Q: The target is a bacterial FeS assembly SUF system protein: MEPLRRRFPLGAATGEGGEVAPTPAAPPHPGGGPPGTCAPACEPLRQRVIAALHTVHDPELPADLVELGLVYRLDVEAGGQVAIAMTLTAPGCPVAQTFPGEVEQTVRQVAGVTEAKVTLVWDPPWGPDRMSQVARLQVGML
The starting design is a 75-residue minibinder: NKYYRRHLRIMKRFLKKVKRALRRLKKSKKKSKERELEYKYALRAIKLFKLFKKNPKKGRQYFKIFEIIYNYYIQ

Modelled complex:
Amino acid sequence: MEPLRRRFPLGAATGEGGEVAPTPAAPPHPGGGPPGTCAPACEPLRQRVIAALHTVHDPELPADLVELGLVYRLDVEAGGQVAIAMTLTAPGCPVAQTFPGEVEQTVRQVAGVTEAKVTLVWDPPWGPDRMSQVARLQVGML
Amino acid sequence: NKYYRRHLRIMKRFLKKVKRALRRLKKSKKKSKERELEYKYALRAIKLFKLFKKNPKKGRQYFKIFEIIYNYYIQ
Repeated sequence: MEPLRRRFPLGAATGEGGEVAPTPAAPPHPGGGPPGTCAPACEPLRQRVIAALHTVHDPELPADLVELGLVYRLDVEAGGQVAIAMTLTAPGCPVAQTFPGEVEQTVRQVAGVTEAKVTLVWDPPWGPDRMSQVARLQVGML
Repeated sequence: NKYYRRHLRIMKRFLKKVKRALRRLKKSKKKSKERELEYKYALRAIKLFKLFKKNPKKGRQYFKIFEIIYNYYIQ
């Protein structure tokens, strides 16, 4: 049974984020990692970006951004332009104003990246089923 | 530590519901994938409460995971 939408986080403000339809689930990328567009020639750059994203941790959970399933989309263009659609584990999280900038800065430092843009999306809402097995173990769910 | 005390009270309030759910699941003969998962995570939520009390330095982490488990698997 698909669970009903969560009601409210304990001790956190309630919030249903944006009304704009987010990036729909895309097919898995052949090179692994988040879905998105990347020409074959850009795959080495895409892999360097993914490695950089693995260095960014959620401020509350001891697991990286990629393992938590917070990166909904990663697009890499031939000119080194990188676009990331990401979310947070809860709407109304206080880091929503600063965390996307931290991710942008991290990606911008990757060799070959000429531009980095991070967009926060809220739909579909994040849930723990997006976490990898590794993340589930790291945070203590398993 | 005001974070610890506040969140301990929150966890205690919801732990009553977790323990009640766990008791019902122990008595149930019907075993679906959803009920097995709920049972597993009810036990995990209780463990996270014990860890929260034992290691307040990691309190934010333990509370966040408790909250996720409760909202997605128990509630």
How does it sit?

A: The binder's third helix makes most contacts. Its K64 meets target E60, L61 and T89, while its I65, I68, Y72 and Y73 cover a largely nonpolar patch around target W126, P128 and M141. Its second helix reaches the target's C-terminus. All structures and outcomes here are computed by a prediction model, not measured.

Q: Each step mutates the reference, the best binder so far. Does I65G+Y72E improve affinity? I65 touches target L61, V139 and M141; Y72 touches target R6, G127 and P128 and hydrogen-bonds to the W126 backbone.

A: No, predicted affinity drops sharply, and no reliable pose emerges. Removing two large packing groups probably undermines the interface.

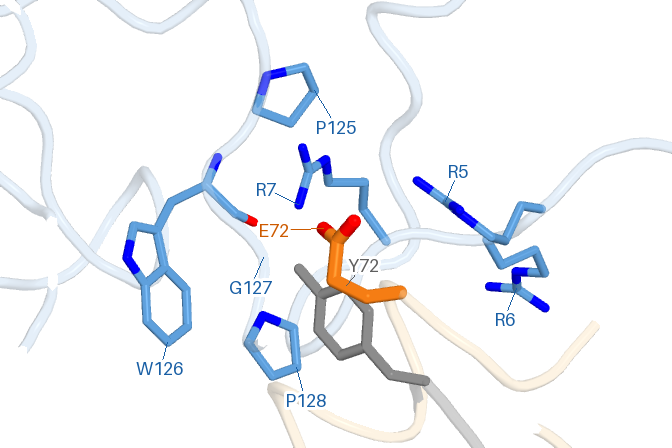
Y72E near target R6 and W126–P128, with old side chains gray, new ones orange and target residues blue. Only one of the repeated predictions is pictured each time, with dashes for its possible hydrogen bonds; only those that persist from model to model count as bonds in the text.

Q: True or false: E34T+Y41E+E67P+Y72H changes binding very little. Besides Y72's contacts, Y41 touches target M141; both glutamates lack steady partners.

A: False; modelled binding deteriorates badly, leaving the placement uncertain. Proline may disrupt the third helix, and glutamate seems ill suited to methionine.

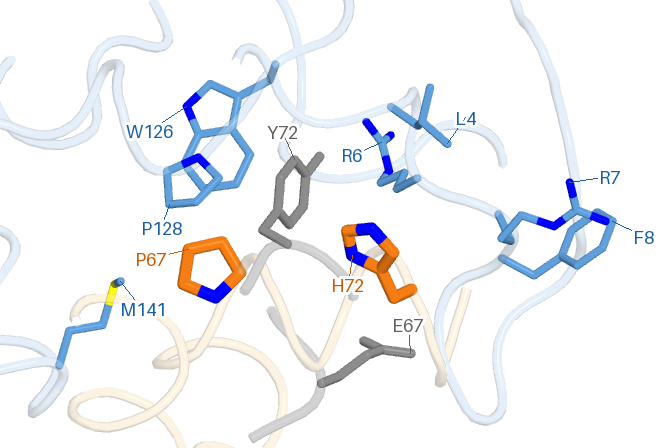
Y72H+E67P on the reference pose, near target W126, P128 and M141.

Q: Y41 lies against target M141, while K64 salt-bridges target E60, touches L61 and hydrogen-bonds to T89. With Y41L+K64R, does binding go down?

A: No, it is predicted to rise, making this the reference. L41 keeps M141. R64 retains lysine's contacts and adds packing and a hydrogen bond to T89's backbone, plausibly because arginine offers more donors. The pose shifts, bringing binder I68 onto target L61 and M141, so credit is hard to divide.

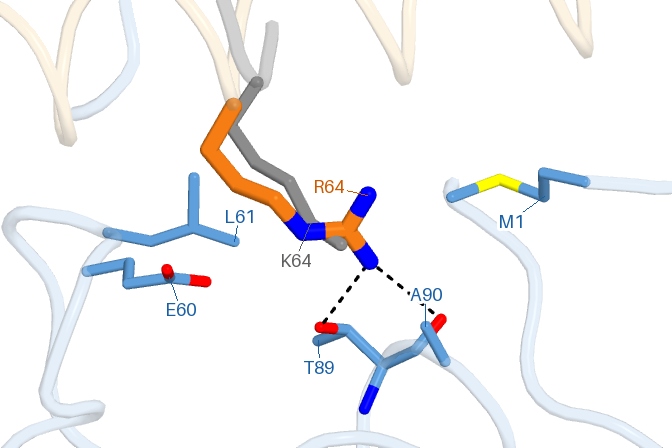
K64R beside target E60, L61 and T89.

Q: Is binding impaired by N1S+F14E+A21V+K40R? Only K40 reaches the target, grazing L142.

A: Not at all; the prediction improves, and all four are kept. R40 hydrogen-bonds to L142's backbone, a possible explanation, though the other three could contribute indirectly.

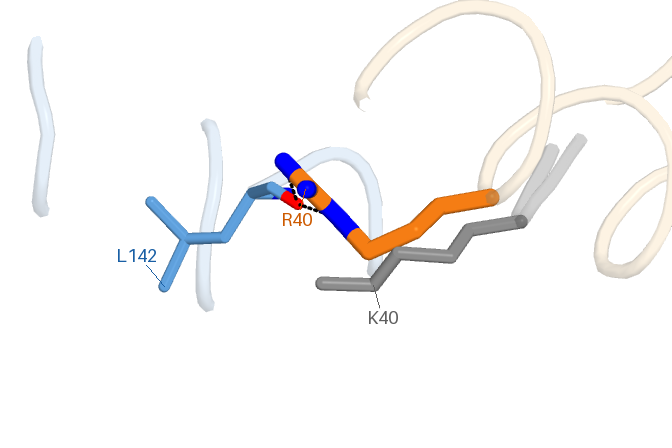
K40R beside target L142.

Q: How does E34D+R40F+R64K+I74V affect recognition? R40 and R64 hold those new bonds; E34 and I74 have no steady contact.

A: Predicted recognition suffers greatly, with no dependable pose. Phenylalanine cannot donate R40's bond, and lysine probably gives up arginine's extra grip.

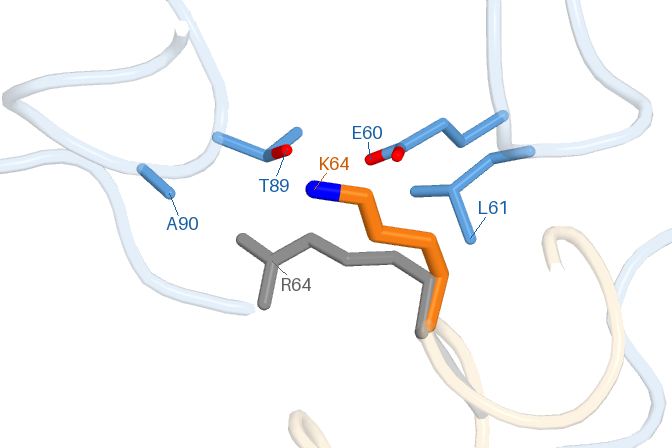
R64K on the reference pose, near target E60, L61 and T89.

Q: Does L51K+E67Q, at two positions without steady target contacts, improve affinity?

A: No, computed affinity is steady, and the reference stays. Neither replacement engages the target, which likely explains the tolerance.

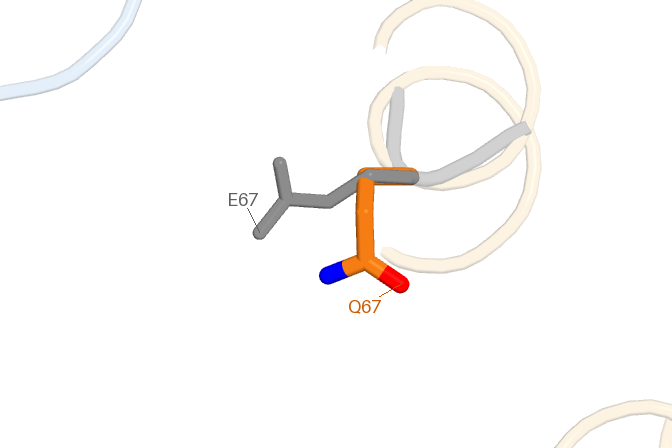
E67Q, with no target residue close enough to draw.

Q: True or false: V21M+E34K+Q61Y+Q75R matters little. Q61 rests on target P62, Q75 brushes target E2 and R6, and the others lack partners.

A: False; predicted binding deteriorates. Y61 trades P62 for E60 and L61, and R75 finds no steady contact. The ring may fit this loop less well than glutamine.

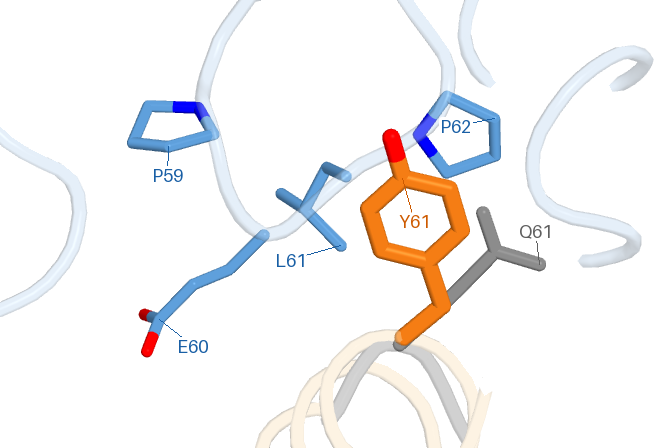
Q61Y beside target E60, L61 and P62.

Q: With E34P+R40H, does binding go down? E34 has no partner; R40 bonds to target L142.

A: Yes, it drops in the model. H40 loses that bond, perhaps through shorter reach, and binder I65 leaves target M141. Proline may also distort the second helix.

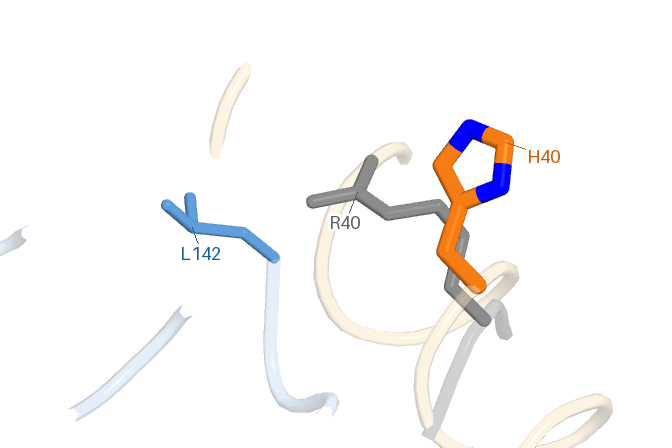
R40H near target L142.

Q: Is binding impaired by V21Q+I68N+Y72S+I74W? I68 covers target L61, W126, P128 and M141. Y72 now touches target L4, F8, G127 and P128 and bonds to W126. V21 and I74 lack contacts.

A: Yes, severely in the prediction, with no trustworthy pose. Small polar side chains probably cannot cover this nonpolar patch.

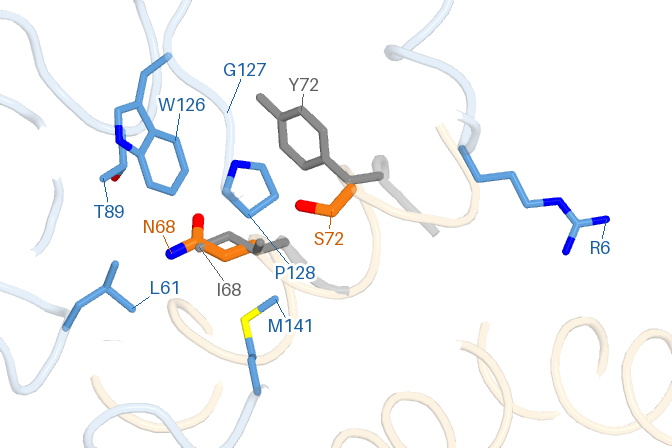
I68N+Y72S on the reference pose, near target L61, W126, P128 and M141.

Q: What does S1G+Q61Y+R64K do to recognition? S1 is free, Q61 touches target P62, and R64 grips target E60, L61 and T89.

A: Modelled recognition suffers greatly. Y61 only skims E60 and P62. K64 keeps the salt bridge but loses T89 packing and the backbone bond. The drop exceeds that of the earlier Q61Y step, suggesting charge alone is insufficient at 64.

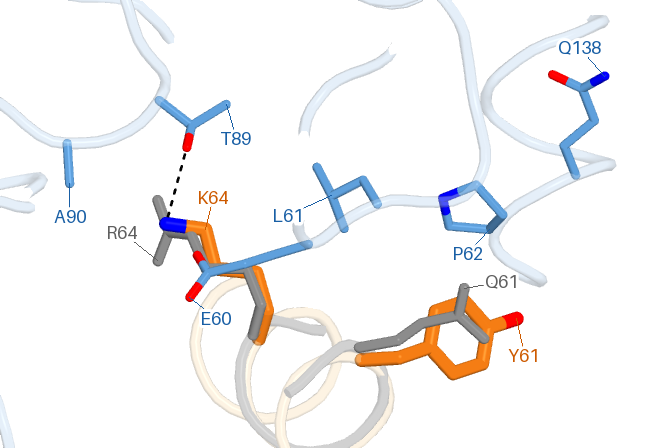
R64K+Q61Y near target E60, P62 and T89.

Q: Does R44I+R64A+I69M+N71K improve affinity? Besides R64's network, R44 bonds to target G140's backbone, I69 touches target M141, and N71 brushes target R5 and R6.

A: No, expected affinity falls steeply, and the pose is unresolved. Isoleucine and alanine side chains cannot hydrogen-bond, likely costing two polar anchors.

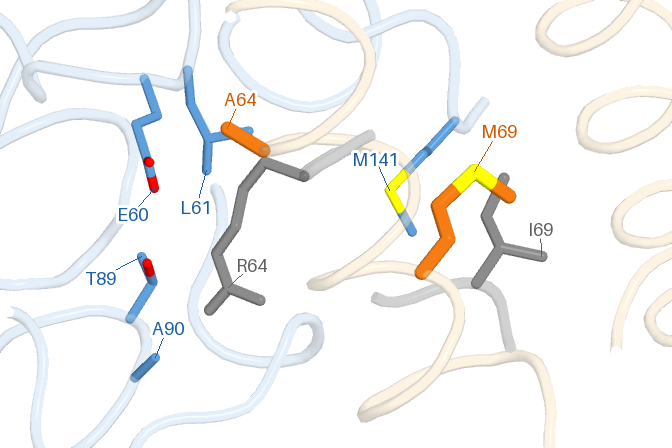
R64A+I69M on the reference pose, near target E60, T89 and M141.

Q: True or false: E34D+Y72W changes little. E34 is unpartnered; Y72 packs around target P128 and bonds to W126.

A: False; computed binding deteriorates. D34 grazes target M1. W72 keeps F8, G127 and P128 but loses L4 and the W126 bond as the pose shifts. An aromatic ring alone apparently cannot replace tyrosine's shape and hydroxyl.

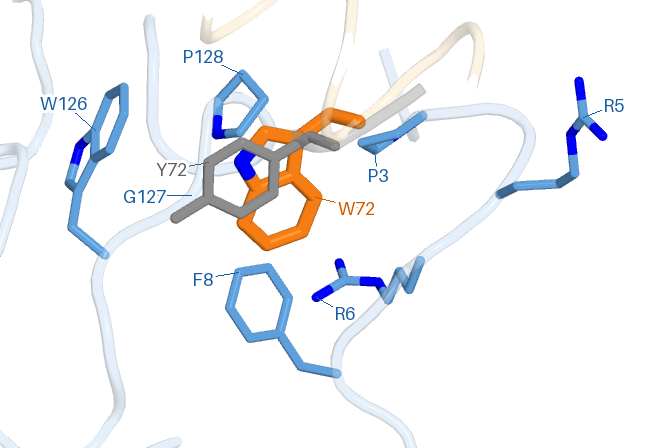
Y72W near target F8 and W126–P128.

Q: With L37M+I65V+I69F+Y72W, does binding go down? L37 skims target M141 and L142, both isoleucines touch M141, I65 also meets V139, and Y72 sits as before.

A: Yes, the prediction drops heavily, with no convincing pose. These mutations stay hydrophobic, so shape around M141 may matter, on top of losing tyrosine.

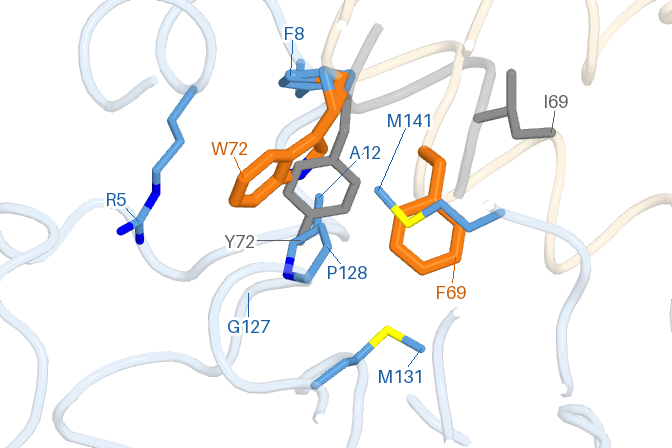
Y72W+I69F near target F8, P128 and M141.

Q: Is binding impaired by Q61M+N71Y+Y73I+Q75V? Q61 touches target P62 and Y73 covers target P128 and M141; N71 and Q75 graze the target's N-terminal stretch.

A: Yes, strongly in the model, which cannot place the binder reliably. Losing Y73's ring is one plausible cause among four.

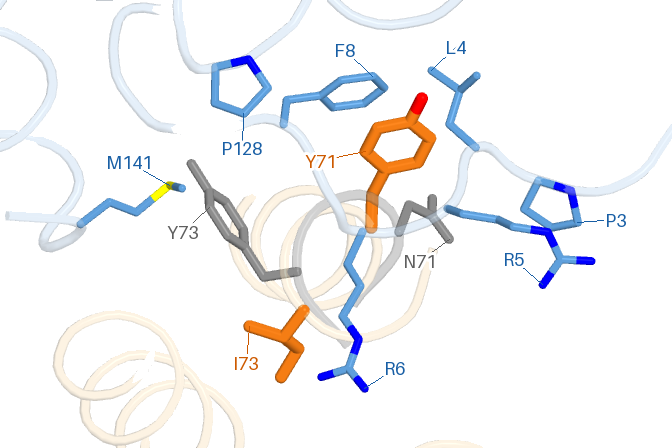
N71Y+Y73I on the reference pose, near target R6, P128 and M141.

Q: How does E38Q+R44Q+L51K affect recognition? R44 bonds to target G140's backbone; the others have no steady contacts.

A: Predicted recognition improves, giving a new reference. The pose shifts, Q38 packs against target L4, and Q44 keeps the G140 bond, which evidently needs no charge. L51K appeared earlier in a neutral step, so the glutamines are likelier contributors.

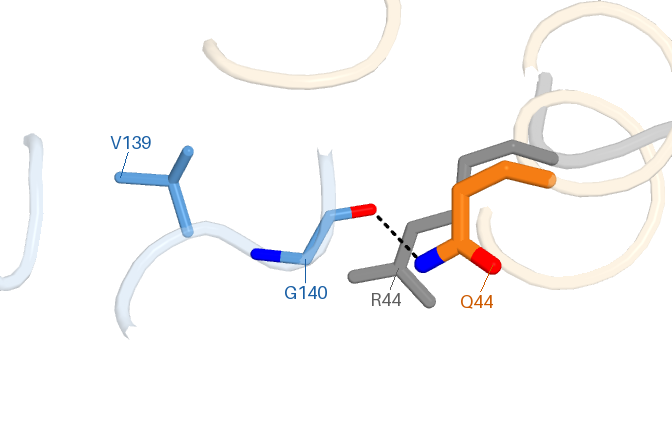
R44Q beside target V139 and G140.

Q: Does L37R+Y72H+I74W improve affinity? L37 brushes target M1 and M141, Y72 touches target R6, G127 and P128 and bonds to W126, and I74 is free.

A: No, predicted affinity plunges, with no credible pose. Histidine probably cannot match tyrosine's reach, and arginine may sit poorly beside the methionines.

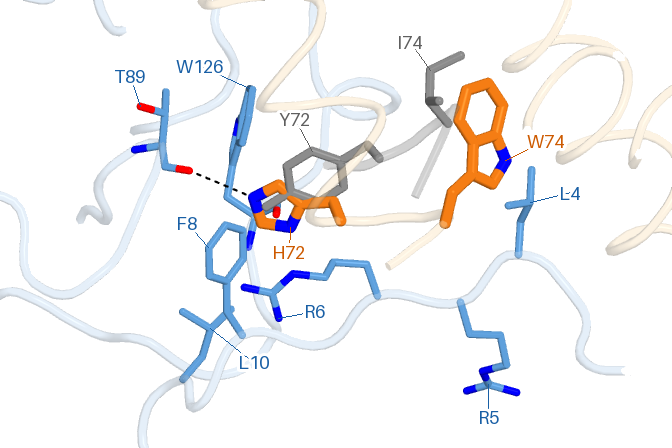
Y72H+I74W near target R6, F8 and W126.

Q: Which design comes out best?

A: The one carrying Y41L+K64R, N1S+F14E+A21V+K40R and E38Q+R44Q+L51K. It is predicted to bind far better than the start, with a confidently modelled interface.
Its sequence is: SKYYRRHLRIMKRELKKVKRVLRRLKKSKKKSKERELQYRLALQAIKLFKKFKKNPKKGRQYFRIFEIIYNYYIQ

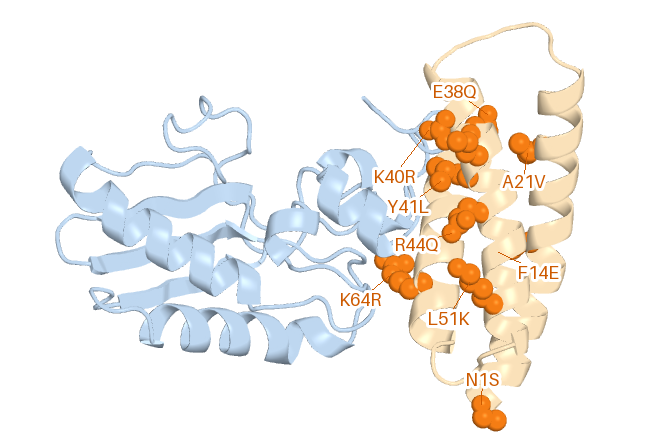
The final complex, with target pale blue, binder pale orange and mutated side chains as orange spheres.

Q: What does this target want from a binder?

A: The predictions favor a nonpolar face flanked by hydrogen bonds. Binder I65, I68, I69, Y73 and L41 surround target M141. Tyrosine at 72 packs on target P128 and bonds to W126's backbone, while arginine at 64 engages target E60 and T89. Glutamine suits 38, 44 and 61, near target L4, G140 and P62. Arginine at 40 is retained, though its L142 bond is not among the final contacts.

They disfavor replacing Y72 or R64, shrinking or polarizing the nonpolar face, tyrosine at 61, and proline within helices. Since every step combines mutations, each single preference remains an inference.